# Designing a nanobody against a polymerase nucleotidyl transferase domain-containing protein

Target sequence: MRRTQAIGLLAKSKPILAARFGVTELALFGSTARDAARENSDVDVLVSFDGPATSARYFGVQFYLEDPLGCAVDLVTDKALRPELRPVIESAAVRV

Starting nanobody, numbered sequentially along the chain: EVQLVESGGGLVQPGGSLTLSCAASGFGVVMILTAWYRQAPGKKRELVAGIFRRGYTLYMDSVKGRFTISRDNAKNSVYLQMNSLRAEDTAVYYCATVPISVDDPDSEEEELWGQGTLVTVSS

In silico complex, binder last:
Amino acid sequence: MRRTQAIGLLAKSKPILAARFGVTELALFGSTARDAARENSDVDVLVSFDGPATSARYFGVQFYLEDPLGCAVDLVTDKALRPELRPVIESAAVRV
Amino acid sequence: EVQLVESGGGLVQPGGSLTLSCAASGFGVVMILTAWYRQAPGKKRELVAGIFRRGYTLYMDSVKGRFTISRDNAKNSVYLQMNSLRAEDTAVYYCATVPISVDDPDSEEEELWGQGTLVTVSS
Repeated sequence: MRRTQAIGLLAKSKPILAARFGVTELALFGSTARDAARENSDVDVLVSFDGPATSARYFGVQFYLEDPLGCAVDLVTDKALRPELRPVIESAAVRV
Repeated sequence: EVQLVESGGGLVQPGGSLTLSCAASGFGVVMILTAWYRQAPGKKRELVAGIFRRGYTLYMDSVKGRFTISRDNAKNSVYLQMNSLRAEDTAVYYCATVPISVDDPDSEEEELWGQGTLVTVSS
């Protein structure tokens, strides 16, 4: 998936995800963010919530996003992101 | 309850190889991000490598090209293949993960650490 296509779809999805699952931040990272992804590559997404990242919230966001993106989503929560990896991931990340 | 168990440490000569494993026990969990850390005597614990749930990987520069992180979802396990080992790789290696339940919709994320496995690289 192209970087600009992924950004557009995530930006369109963010208000819905905020309303349904309490998403506060949504960002593209990984090979798609670098515009280096193959057509069928997974899309890497960083998410933050307004409260606990419960299993229902985590999988709800993942399953919702897989429809508009048309591919598998590797969803990473803010808490799961190791502090040492944050600068590397966020330096190339695109927030929507 | 999920428990995290490291194994595969040992004594190896410089230039040698070891495979570390990190297995999550318990049913109905996935690991969102699993990372290997190491702590050498007298030093701070440092990140070595990380692998995301669907296989995106990152490495610190000091191990890039020598270490490979991988996962086996059927075994709920993450591996660190360490090649071309050097004396400065001597450390206790820890895995850390954030499991999430597929069975309990109300379960929350919780950081989990293993107890560590010792790697000694010595001539």

All structures and outcomes here are computed by a structure prediction model rather than measured, and real binding may differ.

## The CDR loops and the target's acidic patch

What happens when the starting binder receives I32W, R54L and L58F?

Prediction: This mutant is expected to be a far weaker binder. Originally, binder I32 rests on target Y58, V76 and A80, binder R54 forms a salt bridge with target D42, and binder L58 meets target L85 and I89. The mutant cannot be placed reliably, so crowding by the new rings is only a guess.

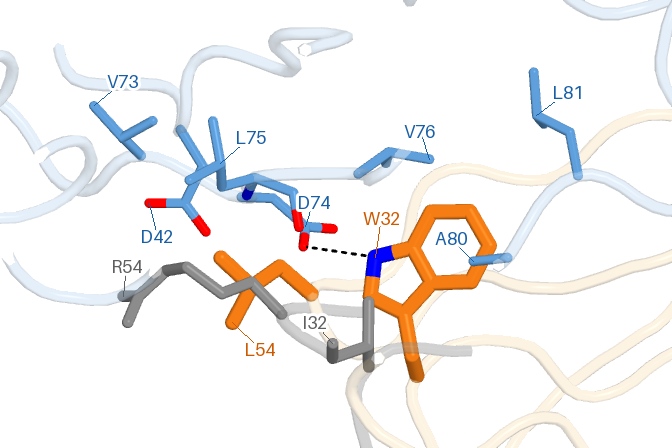
R54L and I32W near target D42, D74 and V76, with old side chains gray, new ones orange and target residues blue. Only one of the repeated predictions is pictured each time, with dashes for its possible hydrogen bonds; some don't hold up in repeat predictions, and the text doesn't count them.

How does the starting design respond to G55V and I100P?

Prediction: The modelled interaction gets much weaker. Binder G55 grazed target D74, while binder I100 lay against target S55, Y58 and F59. No dependable pose remains. Replacing glycine and introducing proline both restrict the backbone, so either change might distort its loop.

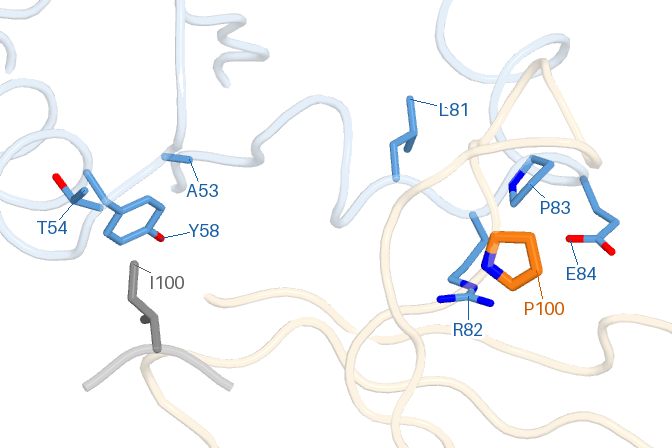
I100P laid onto the earlier pose, near target A53, T54 and Y58.

What do S101M and E110A do in CDR3?

Prediction: Expected affinity is about the same, and the starting design stays. Binder residue 101 hydrogen-bonds to target S55 through its backbone, which methionine can also do. Binder E110 had no steady contact to lose, and alanine only brushes target K79.

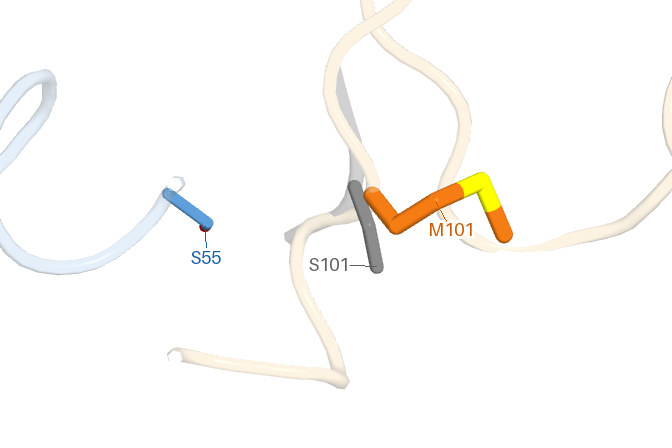
S101M beside target S55.

How does R54K fare together with E108V?

Prediction: The pair is expected to reduce affinity sharply. Binder R54 contacted target D42, A72 and D74, and binder E108 leaned on target P52. Lysine preserves the positive charge, yet the mutant has no trustworthy pose, leaving the cause unresolved.

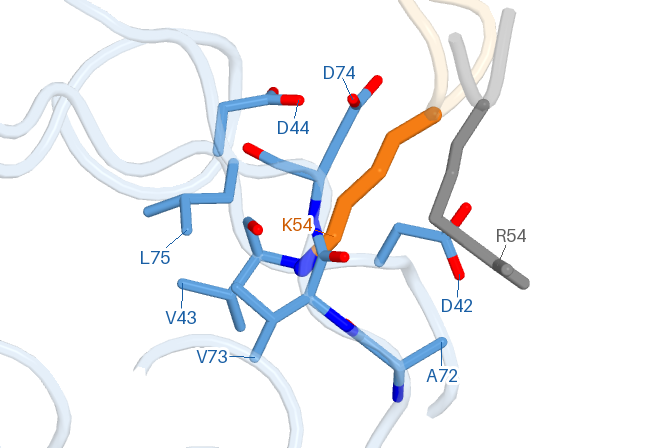
R54K overlaid on the earlier pose, near target D42, D44 and D74.

What about R54S alone?

Prediction: The modelled interaction gets stronger, making this the best design so far. Serine gives up the salt bridge to target D42 but hydrogen-bonds to target D44 and keeps the backbone bond to target D74. Binder R53 gains a salt bridge to that same D74, and binder D104 a backbone bond to target S55. A small polar residue may fit among these aspartates more easily.

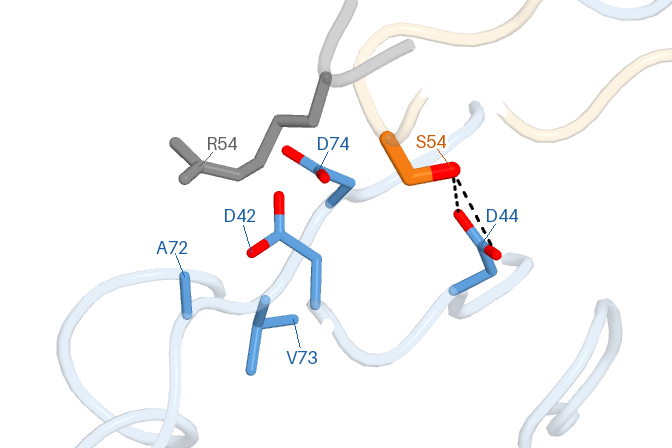
R54S among target D42, D44 and D74.

## Around target L81 and K79

With S54 carried forward, what follows from F52L, P105Y and E110D?

Prediction: The score is essentially unmoved, and the changes are dropped. Binder L52 still meets target F29 and V76, but lacks phenylalanine's contacts with target L81 and I89. Meanwhile, binder Y105 reaches target F59, and binder D110 forms a salt bridge with target K79. Gains and losses may cancel.

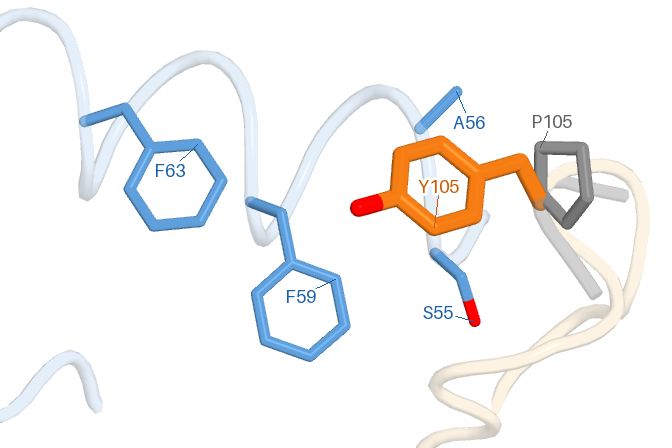
P105Y near target S55, A56 and F59.

How does L33M affect the interface?

Prediction: A weaker binder is expected, so leucine stays. In CDR1, binder L33 sits against target L81, R82 and L85, whereas methionine keeps only the latter two. The backbone bond from binder D104 to target S55 also disappears. Leucine's branched shape probably fits this largely hydrophobic patch better.

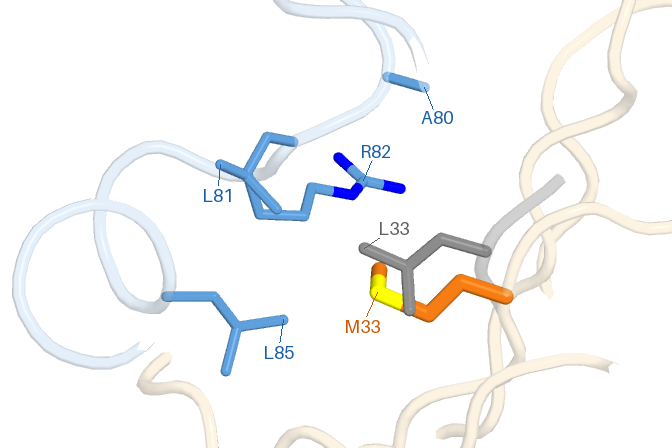
L33M facing target L81, R82 and L85.

## The helix carrying target F59

What is the effect of V30R with S107A?

Prediction: The pair is expected to enhance affinity, and both changes are kept. Binder V30 in CDR1 hardly reached target F59. The longer arginine lies against that ring and hydrogen-bonds to target Q62, although binder R53 loses its bonds to target Y58 and Q62. Binder A107 preserves a backbone bond to target S55, which needs no serine hydroxyl.

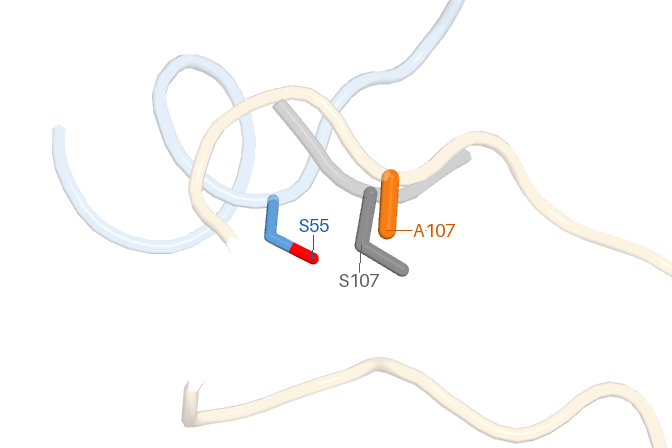
S107A next to target S55.

Where do T57A, V98T and V102T take this design?

Prediction: The mutant is superior by the score and becomes the best design so far. Binder position 57 has no steady contact before or after. In CDR3, T98 keeps target A80 but loses target K79, and T102 stays on target F59. Binder I32 regains a contact with target A80. Threonine offers valine's shape with more polarity, but these small shifts do not clearly explain the gain.

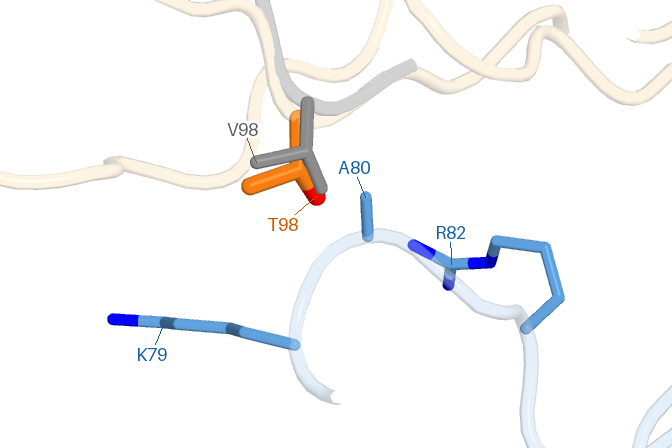
V98T near target K79, A80 and R82.

What if R30V now restores the original valine?

Prediction: The modelled interaction gets weaker, so arginine stays. Valine loses the bond to target Q62 and most of the contact with target F59. Binder R53 recovers its bonds to target Y58 and Q62, apparently without compensating. This single change shows that binder R30 contributes to the predicted affinity in its own right.

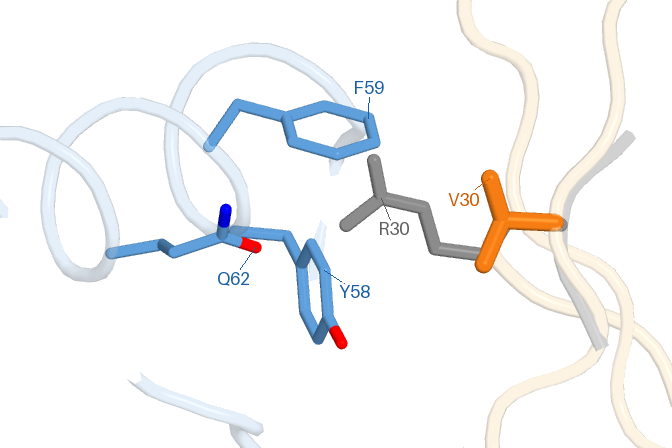
R30V facing target Y58, F59 and Q62.

## Target D74 and the surface along CDR3

How do R53Y and E108W compare with the best design so far?

Prediction: This mutant is inferior by the score and is set aside. Binder position 53 only skims target D74 with either residue. Binder W108 keeps the contact with target P52 and adds target T54. The contacts do not explain the decline, but extra packing evidently need not improve a design.

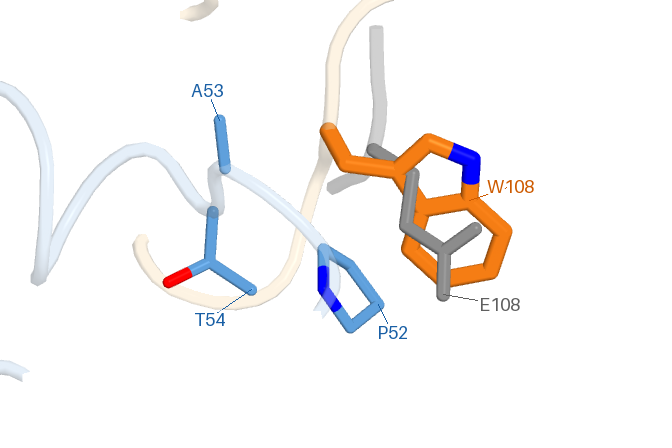
E108W beside target P52, A53 and T54.

What does E109L do by itself?

Prediction: The modelled interaction stays about as strong, and glutamate is retained. Binder E109 lies against target A53, T77 and K79, with a hydrogen bond to T77 and a backbone bond to K79. Leucine merely grazes that lysine. New bonds from binder S54 to target D74 and from binder E108 to target A53 may offset the loss.

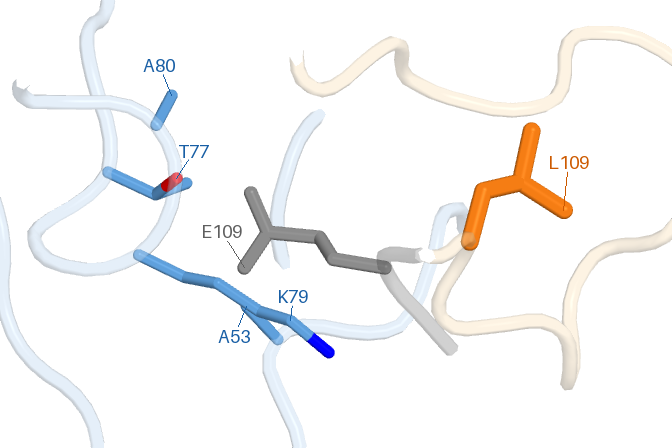
E109L near target A53, T77 and K79.

## CDR1, CDR2 and their neighbours

What comes of combining M31Y and R53N?

Prediction: A much weaker binder is expected, and neither change is kept. Binder position 31 has no steady contact either way, and position 53 remains at the fringe of target D74. Yet the pose shifts, separating binder R30 from target F59 and Q62, and binder I32 from target Y58. Residues with little direct contact may still help position the loops.

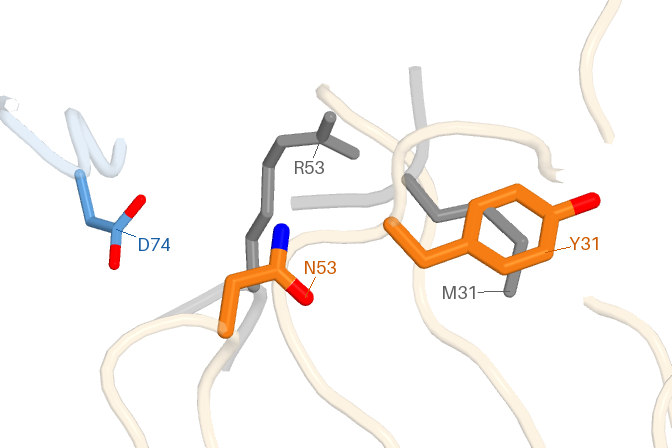
R53N and M31Y, with target D74.

How does CDR2 respond to S54Q and Y56R?

Prediction: The mutant is far inferior by the score and is discarded. Binder S54 bonded to target D44, while binder Y56 covered target F29 and G30 and bonded to target R34. Glutamine might be too long, or arginine might repel target R34, but no reliable pose exists to check either idea.

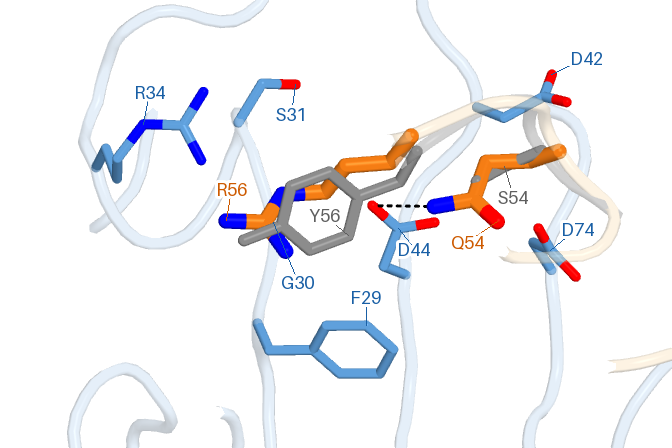
Y56R and S54Q near target F29, R34 and D44.

What results from R30I, R53H and E108N?

Prediction: Together they are expected to reduce affinity, so none is adopted. Binder I30 still touches target F59 but cannot hydrogen-bond to target Q62 through its side chain. Binder H53 stays marginal, and binder N108 loosens the contact with target P52. The missing bond echoes R30V, though it is not isolated here.

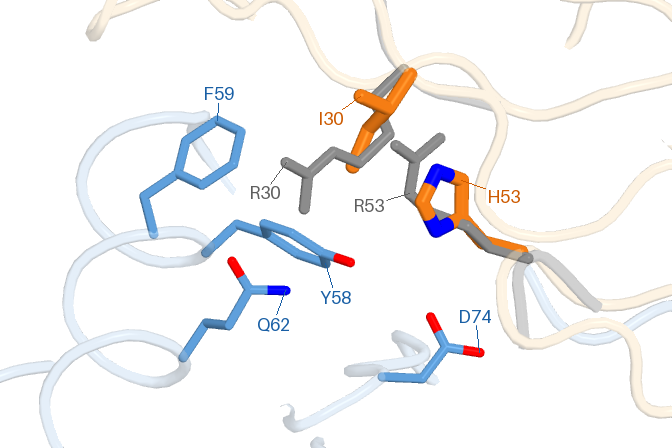
R30I and R53H with target F59, Q62 and D74.

What happens when S54R brings back the original arginine?

Prediction: The modelled interaction gets far weaker, and serine stays. Arginine replaces the hydrogen bond to target D44 with a salt bridge, but binder L33 loses target L81 and binder Y56 loses target G30. Its bulk may disturb packing elsewhere, outweighing the matched charges.

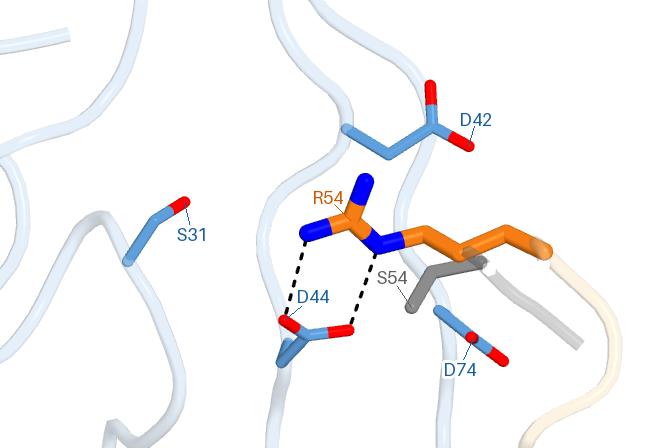
S54R among target D42, D44 and D74.

How does a mutant with L33D, D106A and E109Y fare?

Prediction: It is expected to be a far weaker binder and is rejected. Binder L33 rested on target L81, R82 and L85, binder D106 brushed target T54, and binder E109 bonded to target T77 and K79. The new pose is too uncertain to read. Burying aspartate beside leucines is a plausible cost, though the other changes may contribute.

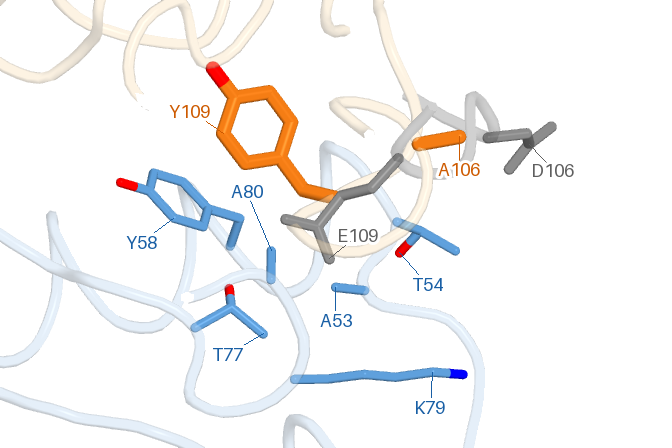
E109Y and D106A near target T54, T77 and K79.

What is the outcome of shortening side chains with L33V, S54G and I100V?

Prediction: These changes are expected to reduce affinity and are not kept. Binder V33 trades target L81 and L85 for V76 and A80. Binder G54 makes a backbone bond to target D74 but lacks serine's bond to target D44, while binder V100 keeps isoleucine's partners. The first two changes are the likelier causes, although neither is tested alone.

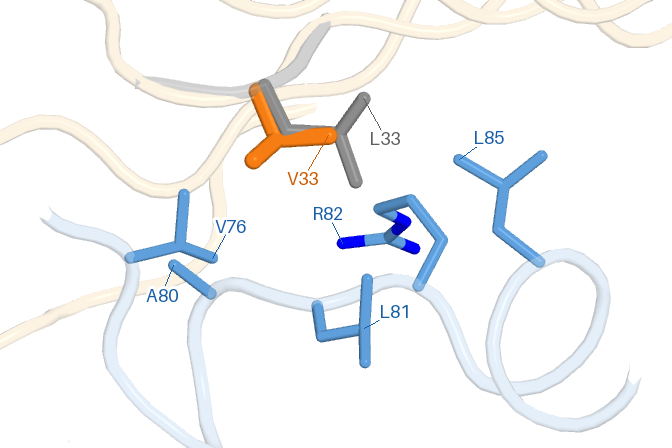
L33V near target V76, A80, L81 and L85.

## The whole interface

The best design overall carries V30R, R54S, T57A, V98T, V102T and S107A, and is expected to be a far stronger binder than the starting nanobody. Its interface is predicted with confidence.

Final sequence: EVQLVESGGGLVQPGGSLTLSCAASGFGVRMILTAWYRQAPGKKRELVAGIFRSGYALYMDSVKGRFTISRDNAKNSVYLQMNSLRAEDTAVYYCATTPISTDDPDAEEEELWGQGTLVTVSS

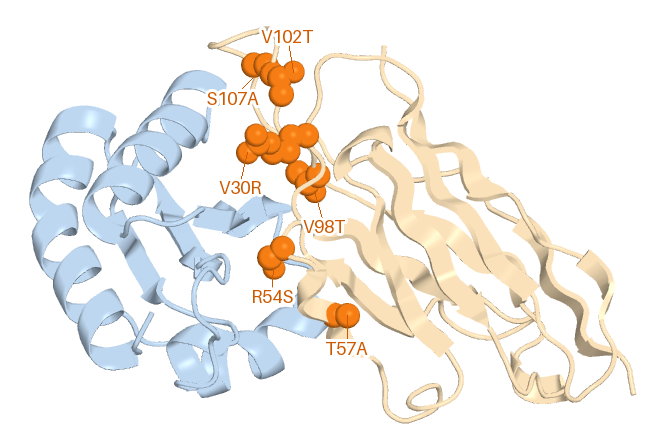
The final complex, with the target pale blue, the binder pale orange and side chains that differ from the start as orange spheres.

The predictions favor a small polar side chain at binder position 54, facing target D44 and D74. At binder position 30 they favor arginine, which reaches both target F59 and Q62, and at binder position 33 leucine, against target L81, R82 and L85. Single changes support each preference.

Other contacts are less directly tested. Binder I32, L47, F52, L58 and I100 supply hydrophobic packing. Binder Y56 bonds to target R34, binder Y37 to target R82 and E84, and binder E111 pairs with target R82. CDR3 holds target S55 and A56 through backbone bonds, which survive the side-chain changes tried at binder positions 101, 105 and 107.

The predictions argue against arginine at binder position 54 despite the nearby acids, against valine at 30 and against methionine at 33. Combined changes also suggest caution with charge on the hydrophobic patch, larger rings at already packed positions and substitutions that could reshape the loops.